The target is a C40 family peptidase.

Target sequence: MTRAAATVEPPPPPAPVQASAPPPEPTPAAGSPVGAAAVAAAKSQLGTPYVWGGAAPGGFDCSGLTSWAYRQAGLEIPRVAADQTVGRQVSYQELQPGDLVLWSGHAAMYAGDGMIIEAGSPVQMNPVRTENLGMTFRGFWRPTG

Starting minibinder sequence: QKELTESQFLSIFAELSSFFREHKASRKEILKEKDKKKRRRKLRELYKDGRKVSKTFRKYQREYKKFLKRKKQ

Predicted starting complex, target first:
């Protein structure tokens, strides 16, 4: 219900309103082409097994998926999750596709519509979260700035 | 929601195992830091984080043992 809705052709339309136990969704935004391309790359790998040290199709660890996905989009980010706090730190409200969701021992990528994509076991999509098994949350980070 | 399935337990243990591998790798990288003050600060944070996750691991070990006992009933 916005004046802008009529002129926007978002490749990610707002998700159908779902009652998925809802943290309120971040403000919708199109994000950057690089972030969108990284999300598309990560999505192409849904179902891929978790492999420690993996950073290529056939097997990924958490930060191997995020670094591989960004490489497909033309941007190098560090291989290790602890180093992926790069670019600009953003708030939950500012999340856009491609933003990294980082913990002390895990990395995921915001895919839009309140969802992350991550190399769990297997590569899968889950609702965005800040709690993860007691790991220290390191924030949301936009590699493109 | 309340009670975890066996599949959910195993997924949690896989992720915790992955954390400890990454934690070990992070320690190795921190030890390469030449600034003694910065290195000490990073190790302290790493240890604190490892302790919190170890607590979580022990919690789920206990819950999994209870789950296995119920399953046998």
């Amino acid at each position: 219900m916005t004046r802008a809705a009529a002129t926007v052709e978002p490749p990610p339309p707002p998700a159908p309103v779902q009652a998925s136990a809802p943290p309120p969704e971040p403000t919708p935004a199109a994000g950057s082409p690089v972030g969108a391309a990284a999300v598309a790359a990560a999505k192409s790998q849904l179902g891929t097994p978790y492999v420690w040290g993996g950073a290529a199709p056939g097997g990924f660890d958490c930060s191997g998926l995020t670094s591989w996905a960004y490489r497909q989009a033309g941007l190098e980010i560090p291989r290790v999750a602890a180093d992926q706090t790069v670019g600009r730190q953003v708030s939950y409200q500012e999340l856009q596709p491609g933003d990294l969701v980082l913990w002390s021992g895990h990395a995921a990528m915001y895919a839009g519509d309140g969802m992350i994509i991550e190399a769990g076991s297997p590569v899968q999509m889950n609702p965005v979260r800040t709690e993860n098994l007691g790991m220290t949350f390191r924030g949301f980070w936009r590699p493109t700035g | 929601q309340k009670e975890l399935t066996e599949s959910q337990f195993l997924s949690i243990f896989a992720e915790l195992s992955s954390f400890f591998r990454e934690h070990k790798a992070s320690r190795k990288e921190i030890l390469k830091e030449k600034d003694k003050k910065k290195r000490r600060r990073k190790l302290r944070e790493l240890y604190k984080d490892g302790r919190k996750v170890s607590k979580t691991f022990r919690k789920y070990q206990r819950e999994y043992k209870k789950f296995l006992k119920r399953k046998k009933q």

All structures and binding effects described here are computed predictions, not experimental measurements.

What happens when Glu15, in the binder's first helix, is changed to Ile?

Prediction: Predicted binding is much stronger than for the starting design. Glu15 hydrogen-bonds to target Asn132 and lies against Leu133. Ile gives up the hydrogen bond and fits against both His106 and Leu133, suggesting that this patch prefers a nonpolar side chain. Nearby, binder Ala14 now meets target Gly120, while binder Ser17 and the backbone of Ser18 engage target Tyr50. This variant becomes the working design.

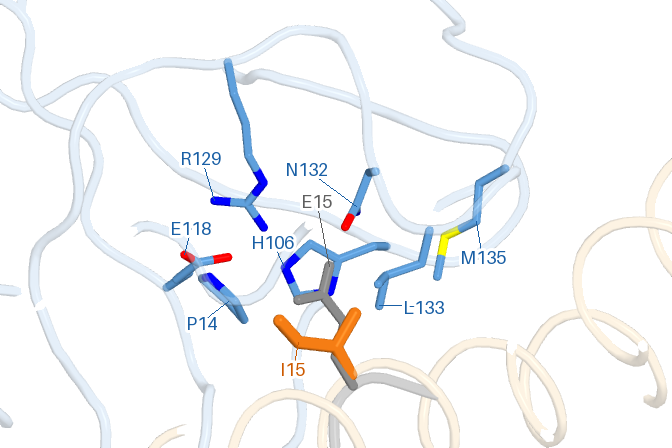
Glu15 to Ile, with the old binder overlaid on the new pose, the old side chain gray, the new one orange, and target residues including His106, Asn132 and Leu133 blue. The close-ups each come from a single predicted structure, whose polar contacts are dashed; the text goes by what most predictions agree on, which may be fewer bonds.

How does the working design respond to Ile15 to Arg and Glu22 to Ile in the first helix, plus Asp49 to Ser in the second?

Prediction: The variant comes out far behind and cannot be placed reliably on the target. In the working design, Glu22 hydrogen-bonds to target Ser63 and the Ala81 backbone, and binder Asp49 to target Ser104 and Thr136. Removing these carboxylates could be costly, as could putting a charge at position 15, but the effects cannot be separated.

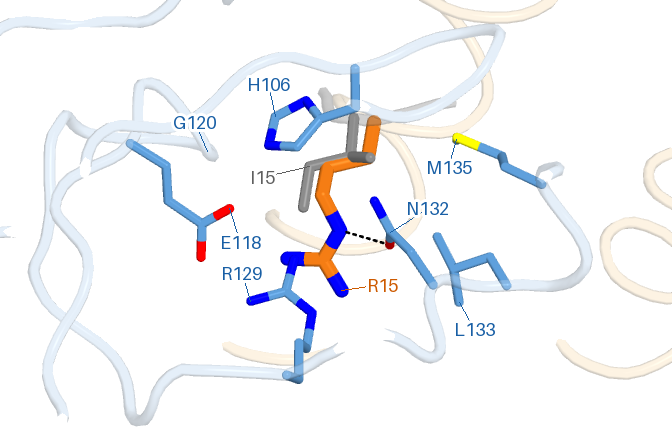
Ile15 to Arg, with target His106, Glu118 and Leu133.

What does Lys2 to Val do in the binder's N-terminal loop?

Prediction: Predicted affinity is about the same. Neither side chain makes lasting contact with the target, which probably explains the indifference. Lys2 stays.

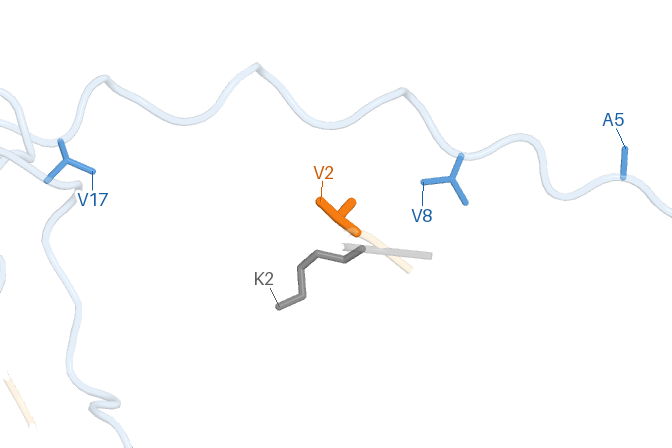
Lys2 to Val, with target Ala5, Val8 and Val17.

What follows from combining Ser11 to Gln, Ile12 to Met and Phe19 to Gln along the first helix?

Prediction: There is a large predicted loss, and the binding arrangement becomes uncertain. Before the edits, binder Ser11 hydrogen-bonds to target Gln124 and the Ser121 backbone, binder Ile12 touches target Leu133, and binder Phe19 covers target Gly105 and Met135. Trading that aromatic ring for a polar amide is one plausible cause, though any of the edits may contribute. None is kept.

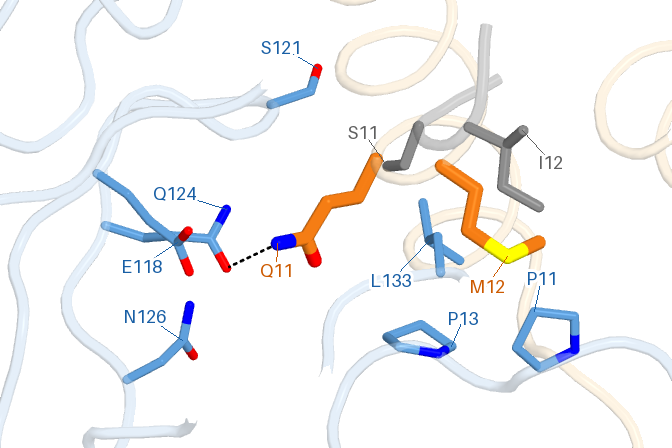
Ser11 to Gln and Ile12 to Met, with target Ser121, Gln124 and Leu133.

How does a variant with Ile12 to Val, Arg21 to Asn and Lys52 to Arg compare?

Prediction: It comes out roughly level, so the working design stands. The smaller Val still reaches target Leu133. In the first helix, Asn21 keeps Arg's contact with target Trp52, losing both a salt bridge to Asp61 and a like-charge approach to Arg79. In the second, Arg52 adds hydrogen bonds to target Thr136 and the Gly134 backbone. These changes may offset one another, or each may matter little.

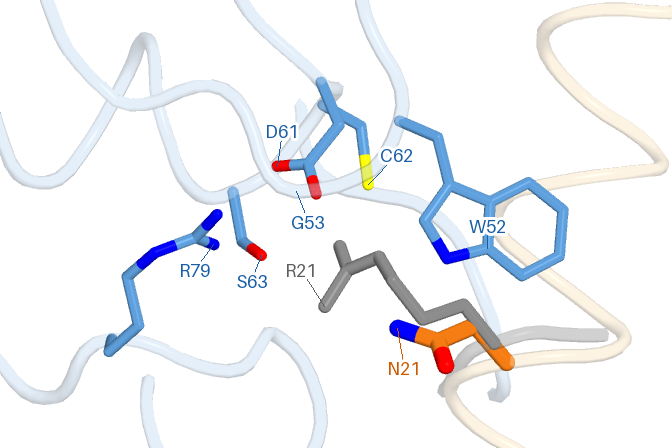
Arg21 to Asn, with target Trp52, Asp61 and Arg79.

What is the effect of Ser11 to Leu, Ile15 to Asn and Ser18 to Thr, all in the first helix?

Prediction: Predicted binding is much weaker, with no dependable model of the complex. Binder Ser18 normally hydrogen-bonds to target Tyr50 and the Cys62 backbone, where Thr's extra methyl group might crowd it. Leu11 also lacks a hydrogen-bonding hydroxyl, and Asn15 returns a polar group to a position that seems to favor a nonpolar one. No single cause is isolated, and the edits are dropped.

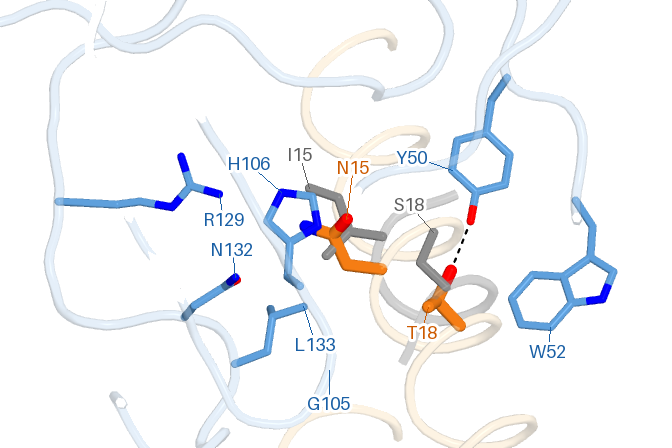
Ile15 to Asn and Ser18 to Thr, with target Tyr50, His106 and Leu133.

What happens with Lys52 to Tyr alone, in the second helix?

Prediction: Predicted affinity is lower. Both side chains only graze target Gly134, so the contacts do not explain the loss. Lys52 remains.

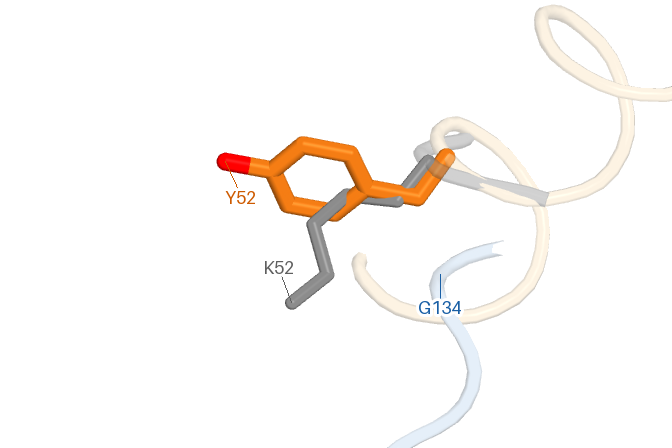
Lys52 to Tyr, with target Gly134.

How do Lys2 to Met, Gln8 to Arg and Asp49 to Leu fare together?

Prediction: They fall far behind in the prediction and are discarded. Binder position 2 stays clear of the target, and position 8, in the first helix, loses only a faint touch on target Pro12. Leu49 rests against target Met135 and Thr136 but cannot make Asp's hydrogen bonds to Ser104 and Thr136. That is the likeliest cause, although the first helix also loses contacts with target Tyr50 and Gly120.

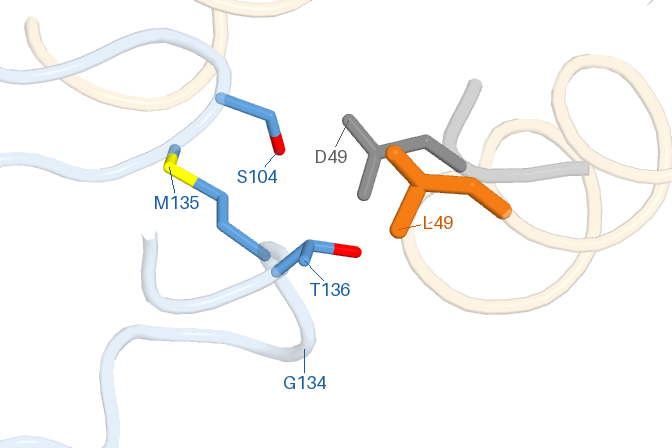
Asp49 to Leu, with target Ser104, Met135 and Thr136.

What does Ile12 to Tyr do on its own?

Prediction: The result is a predicted loss, and Ile12 stays. Tyr still touches target Leu133, but binder Ala14 trades its contact with target Gly120 for a backbone hydrogen bond to Tyr50, and binder Ser17 loses its contact with that tyrosine. Since Val was tolerated in an earlier combination, the bulkier ring may be nudging the helix out of position.

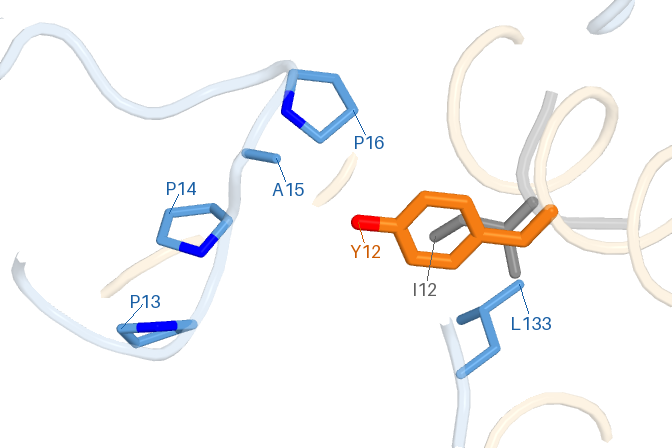
Ile12 to Tyr, with target Pro13, Pro14 and Leu133.

Where does Glu22 to Trp leave the design?

Prediction: Predicted affinity is much lower. Glu22 nestles among target Val80, Ala81 and Gly105, hydrogen-bonding to Ser63 and the Ala81 backbone. Trp instead lies against target Ser104 and Gly105 and bonds to the Ser104 backbone. The large ring apparently cannot replace a slender hydrogen-bond acceptor, and contacts with target Tyr50, Trp52 and Gly120 are lost elsewhere. Glu22 is retained.

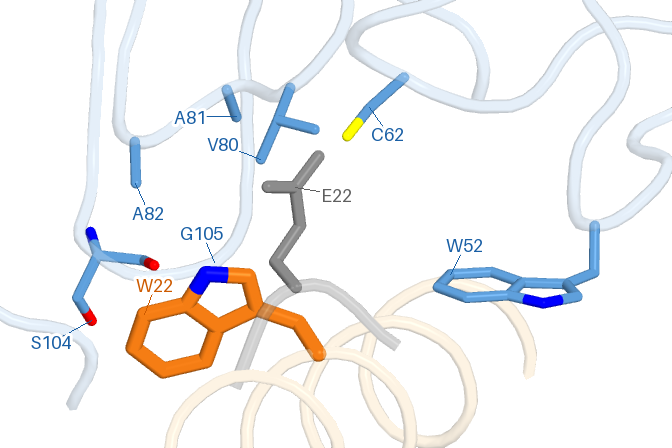
Glu22 to Trp, with target Val80, Ala81, Ser104 and Gly105.

What comes of Ser18 to Ala, Ser26 to Pro and Asp49 to Glu?

Prediction: This set brings a large predicted loss and is not kept. The binder shifts on the target. Ala18 touches target Trp52 but loses Ser's hydrogen bonds to Tyr50 and Cys62. Pro26 gives up a marginal contact with target Ala82 and may distort the first helix. Glu49 preserves the bonds to target Ser104 and Thr136, so the other edits seem likelier causes.

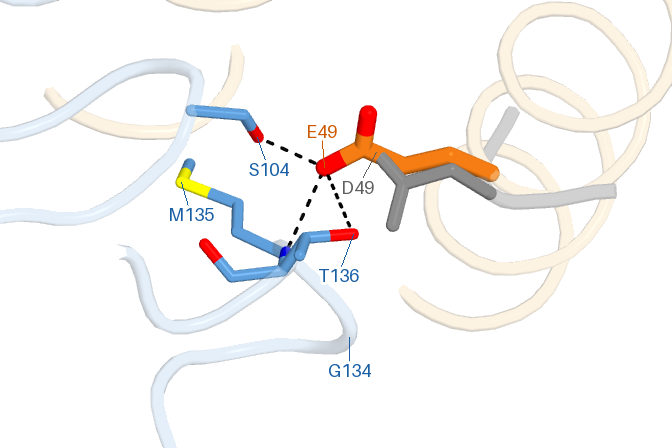
Asp49 to Glu, with the old binder overlaid on the new pose, beside target Ser104, Met135 and Thr136.

How do Ser11 to Thr, Phe19 to Tyr and Phe20 to Met, all in the first helix, affect binding?

Prediction: Predicted binding is stronger. Thr11 keeps the hydrogen bonds to target Ser121 and Gln124 and adds packing against Gly120 and Gln124, plausibly through its methyl group. Tyr19 retains Phe's contacts with target Gly105 and Met135 and also reaches Ser104. Met20 meets target Trp52, whereas Phe had no stable partner. Any of these additions could help, and all three edits enter the working design.

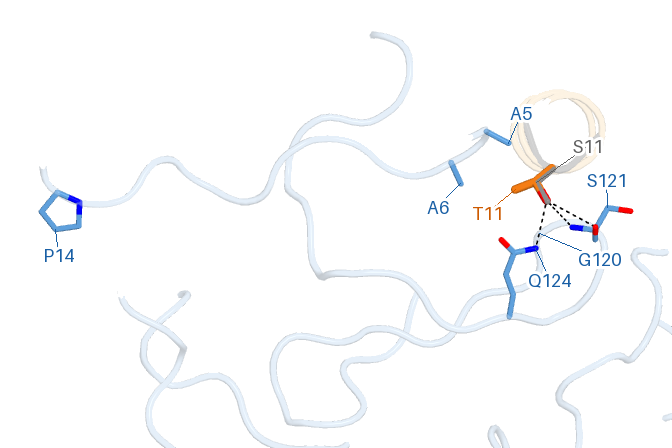
Ser11 to Thr, with target Gly120, Ser121 and Gln124.

What happens when this working design takes Glu22 to Val?

Prediction: The variant comes out far behind. Val touches only target Gly105, leaving Val80 and forfeiting the hydrogen bonds to Ser63 and Ala81. Binder Ser18 also loses its bond to the target's Cys62 backbone. With both small Val and large Trp disfavored, the site seems to need reach and a suitable polar tip. Glu22 stays.

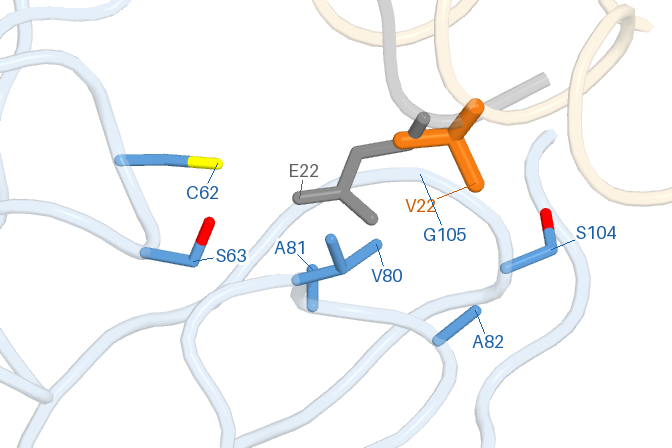
Glu22 to Val, with target Ser63, Ala81 and Gly105.

What is the combined effect of Leu4 to Ser, Ile15 to Met and Glu22 to Lys?

Prediction: Predicted binding is weaker, and the working design is unchanged. Binder loop position 4 has no lasting contact either way, and Met15 keeps Ile's partners, target His106 and Leu133. The binder shifts, with Lys22 leaving target Ser63 and Ala81 to lie against Trp52 and hydrogen-bond to the Gly105 backbone. The charge reversal is the probable cause, since Lys cannot accept hydrogen bonds as Glu does, but it is not tested alone.

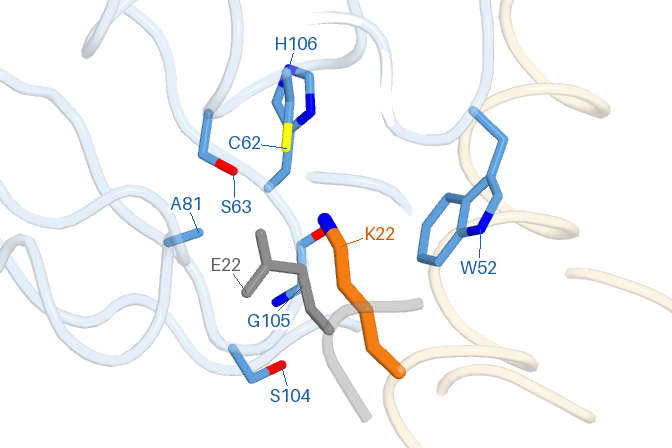
Glu22 to Lys, with target Trp52, Ser63, Ala81 and Gly105.

How does the design fare with Phe9 to Tyr, Met20 to Phe and Ala25 to Ile in the first helix?

Prediction: It comes out ahead, and all three edits are carried forward. Ala25 only brushes target Val80, while the larger Ile settles against it, a nonpolar pairing that may explain the predicted gain. Binder position 9 stays off the interface, and restoring Phe20 gives up its contact with target Trp52. Elsewhere, binder Asp49 and Lys52 gain packing along target Gly134 to Thr136, while some contacts with target Ser104 and Leu133 disappear, so the credit remains uncertain.

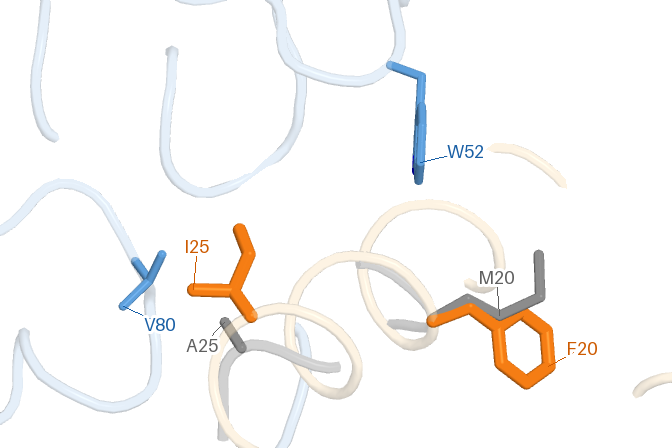
Ala25 to Ile and Met20 to Phe, with target Trp52 and Val80.

What do Ser17 to Met, Tyr19 to Phe and Glu22 to Gln do together?

Prediction: Predicted affinity is essentially unchanged, and the edits are not adopted. Met17 adds target Trp52 to Ser's contact with Tyr50, and binder Phe19 matches Tyr's contacts. Gln22 keeps the hydrogen bonds to target Ser63 and Ala81, though it loses the working design's bond to the Ala82 backbone and packing against Cys62 and Val80. This suggests that shape and hydrogen bonding matter more here than charge, unless another edit masks a cost.

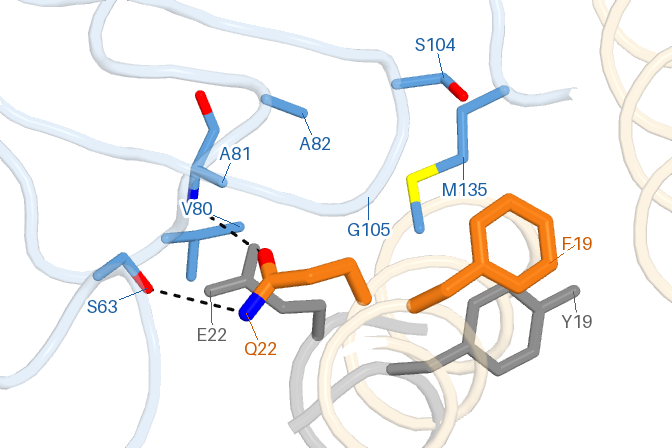
Glu22 to Gln and Tyr19 to Phe, with target Ser63, Ala81, Gly105 and Met135.

The best design overall carries Phe9 to Tyr, Ser11 to Thr, Glu15 to Ile, Phe19 to Tyr and Ala25 to Ile. Its predicted binding is much stronger than the starting design's, and its interface is modelled with confidence.

Final sequence: QKELTESQYLTIFAILSSYFREHKISRKEILKEKDKKKRRRKLRELYKDGRKVSKTFRKYQREYKKFLKRKKQ

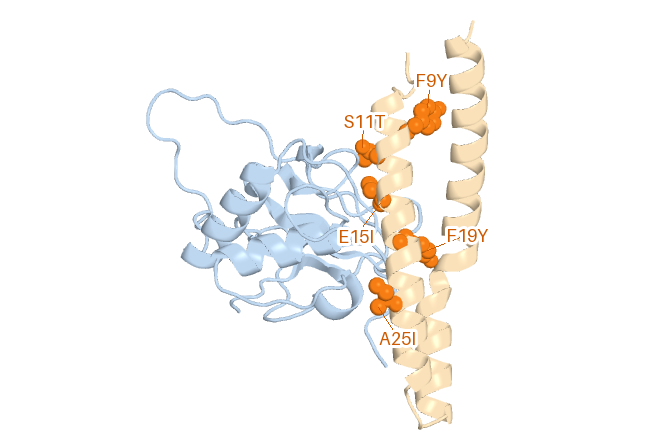
The final complex, with the target pale blue, the binder pale orange and side chains that differ from the start as orange spheres.

Against this target, the predictions favor a first helix that combines nonpolar packing with well-placed hydrogen bonds. The clearest preferences are Ile at binder position 15, against target His106 and Leu133, and Glu at binder position 22, reaching target Ser63 and the Ala81 backbone, with Gln a possible substitute.

Less directly, combined edits favor Thr11 beside target Ser121 and Gln124, Ser18 beside target Tyr50 and Cys62, Phe or Tyr at position 19 over target Gly105 and Met135, and Ile25 against target Val80. Binder position 12 appears to suit a compact aliphatic residue next to target Leu133. On the second helix, the predictions favor keeping Asp49 hydrogen-bonded to target Ser104 and Thr136.

They disfavor Trp or Val at binder position 22, Tyr at 12 or 52, and Glu at 15. Other polar residues at 15, Lys or Ile at 22, Pro within the first helix, and removal of the hydrogen-bonding groups at 18 or 49 also accompany predicted losses, though only in combination with other edits.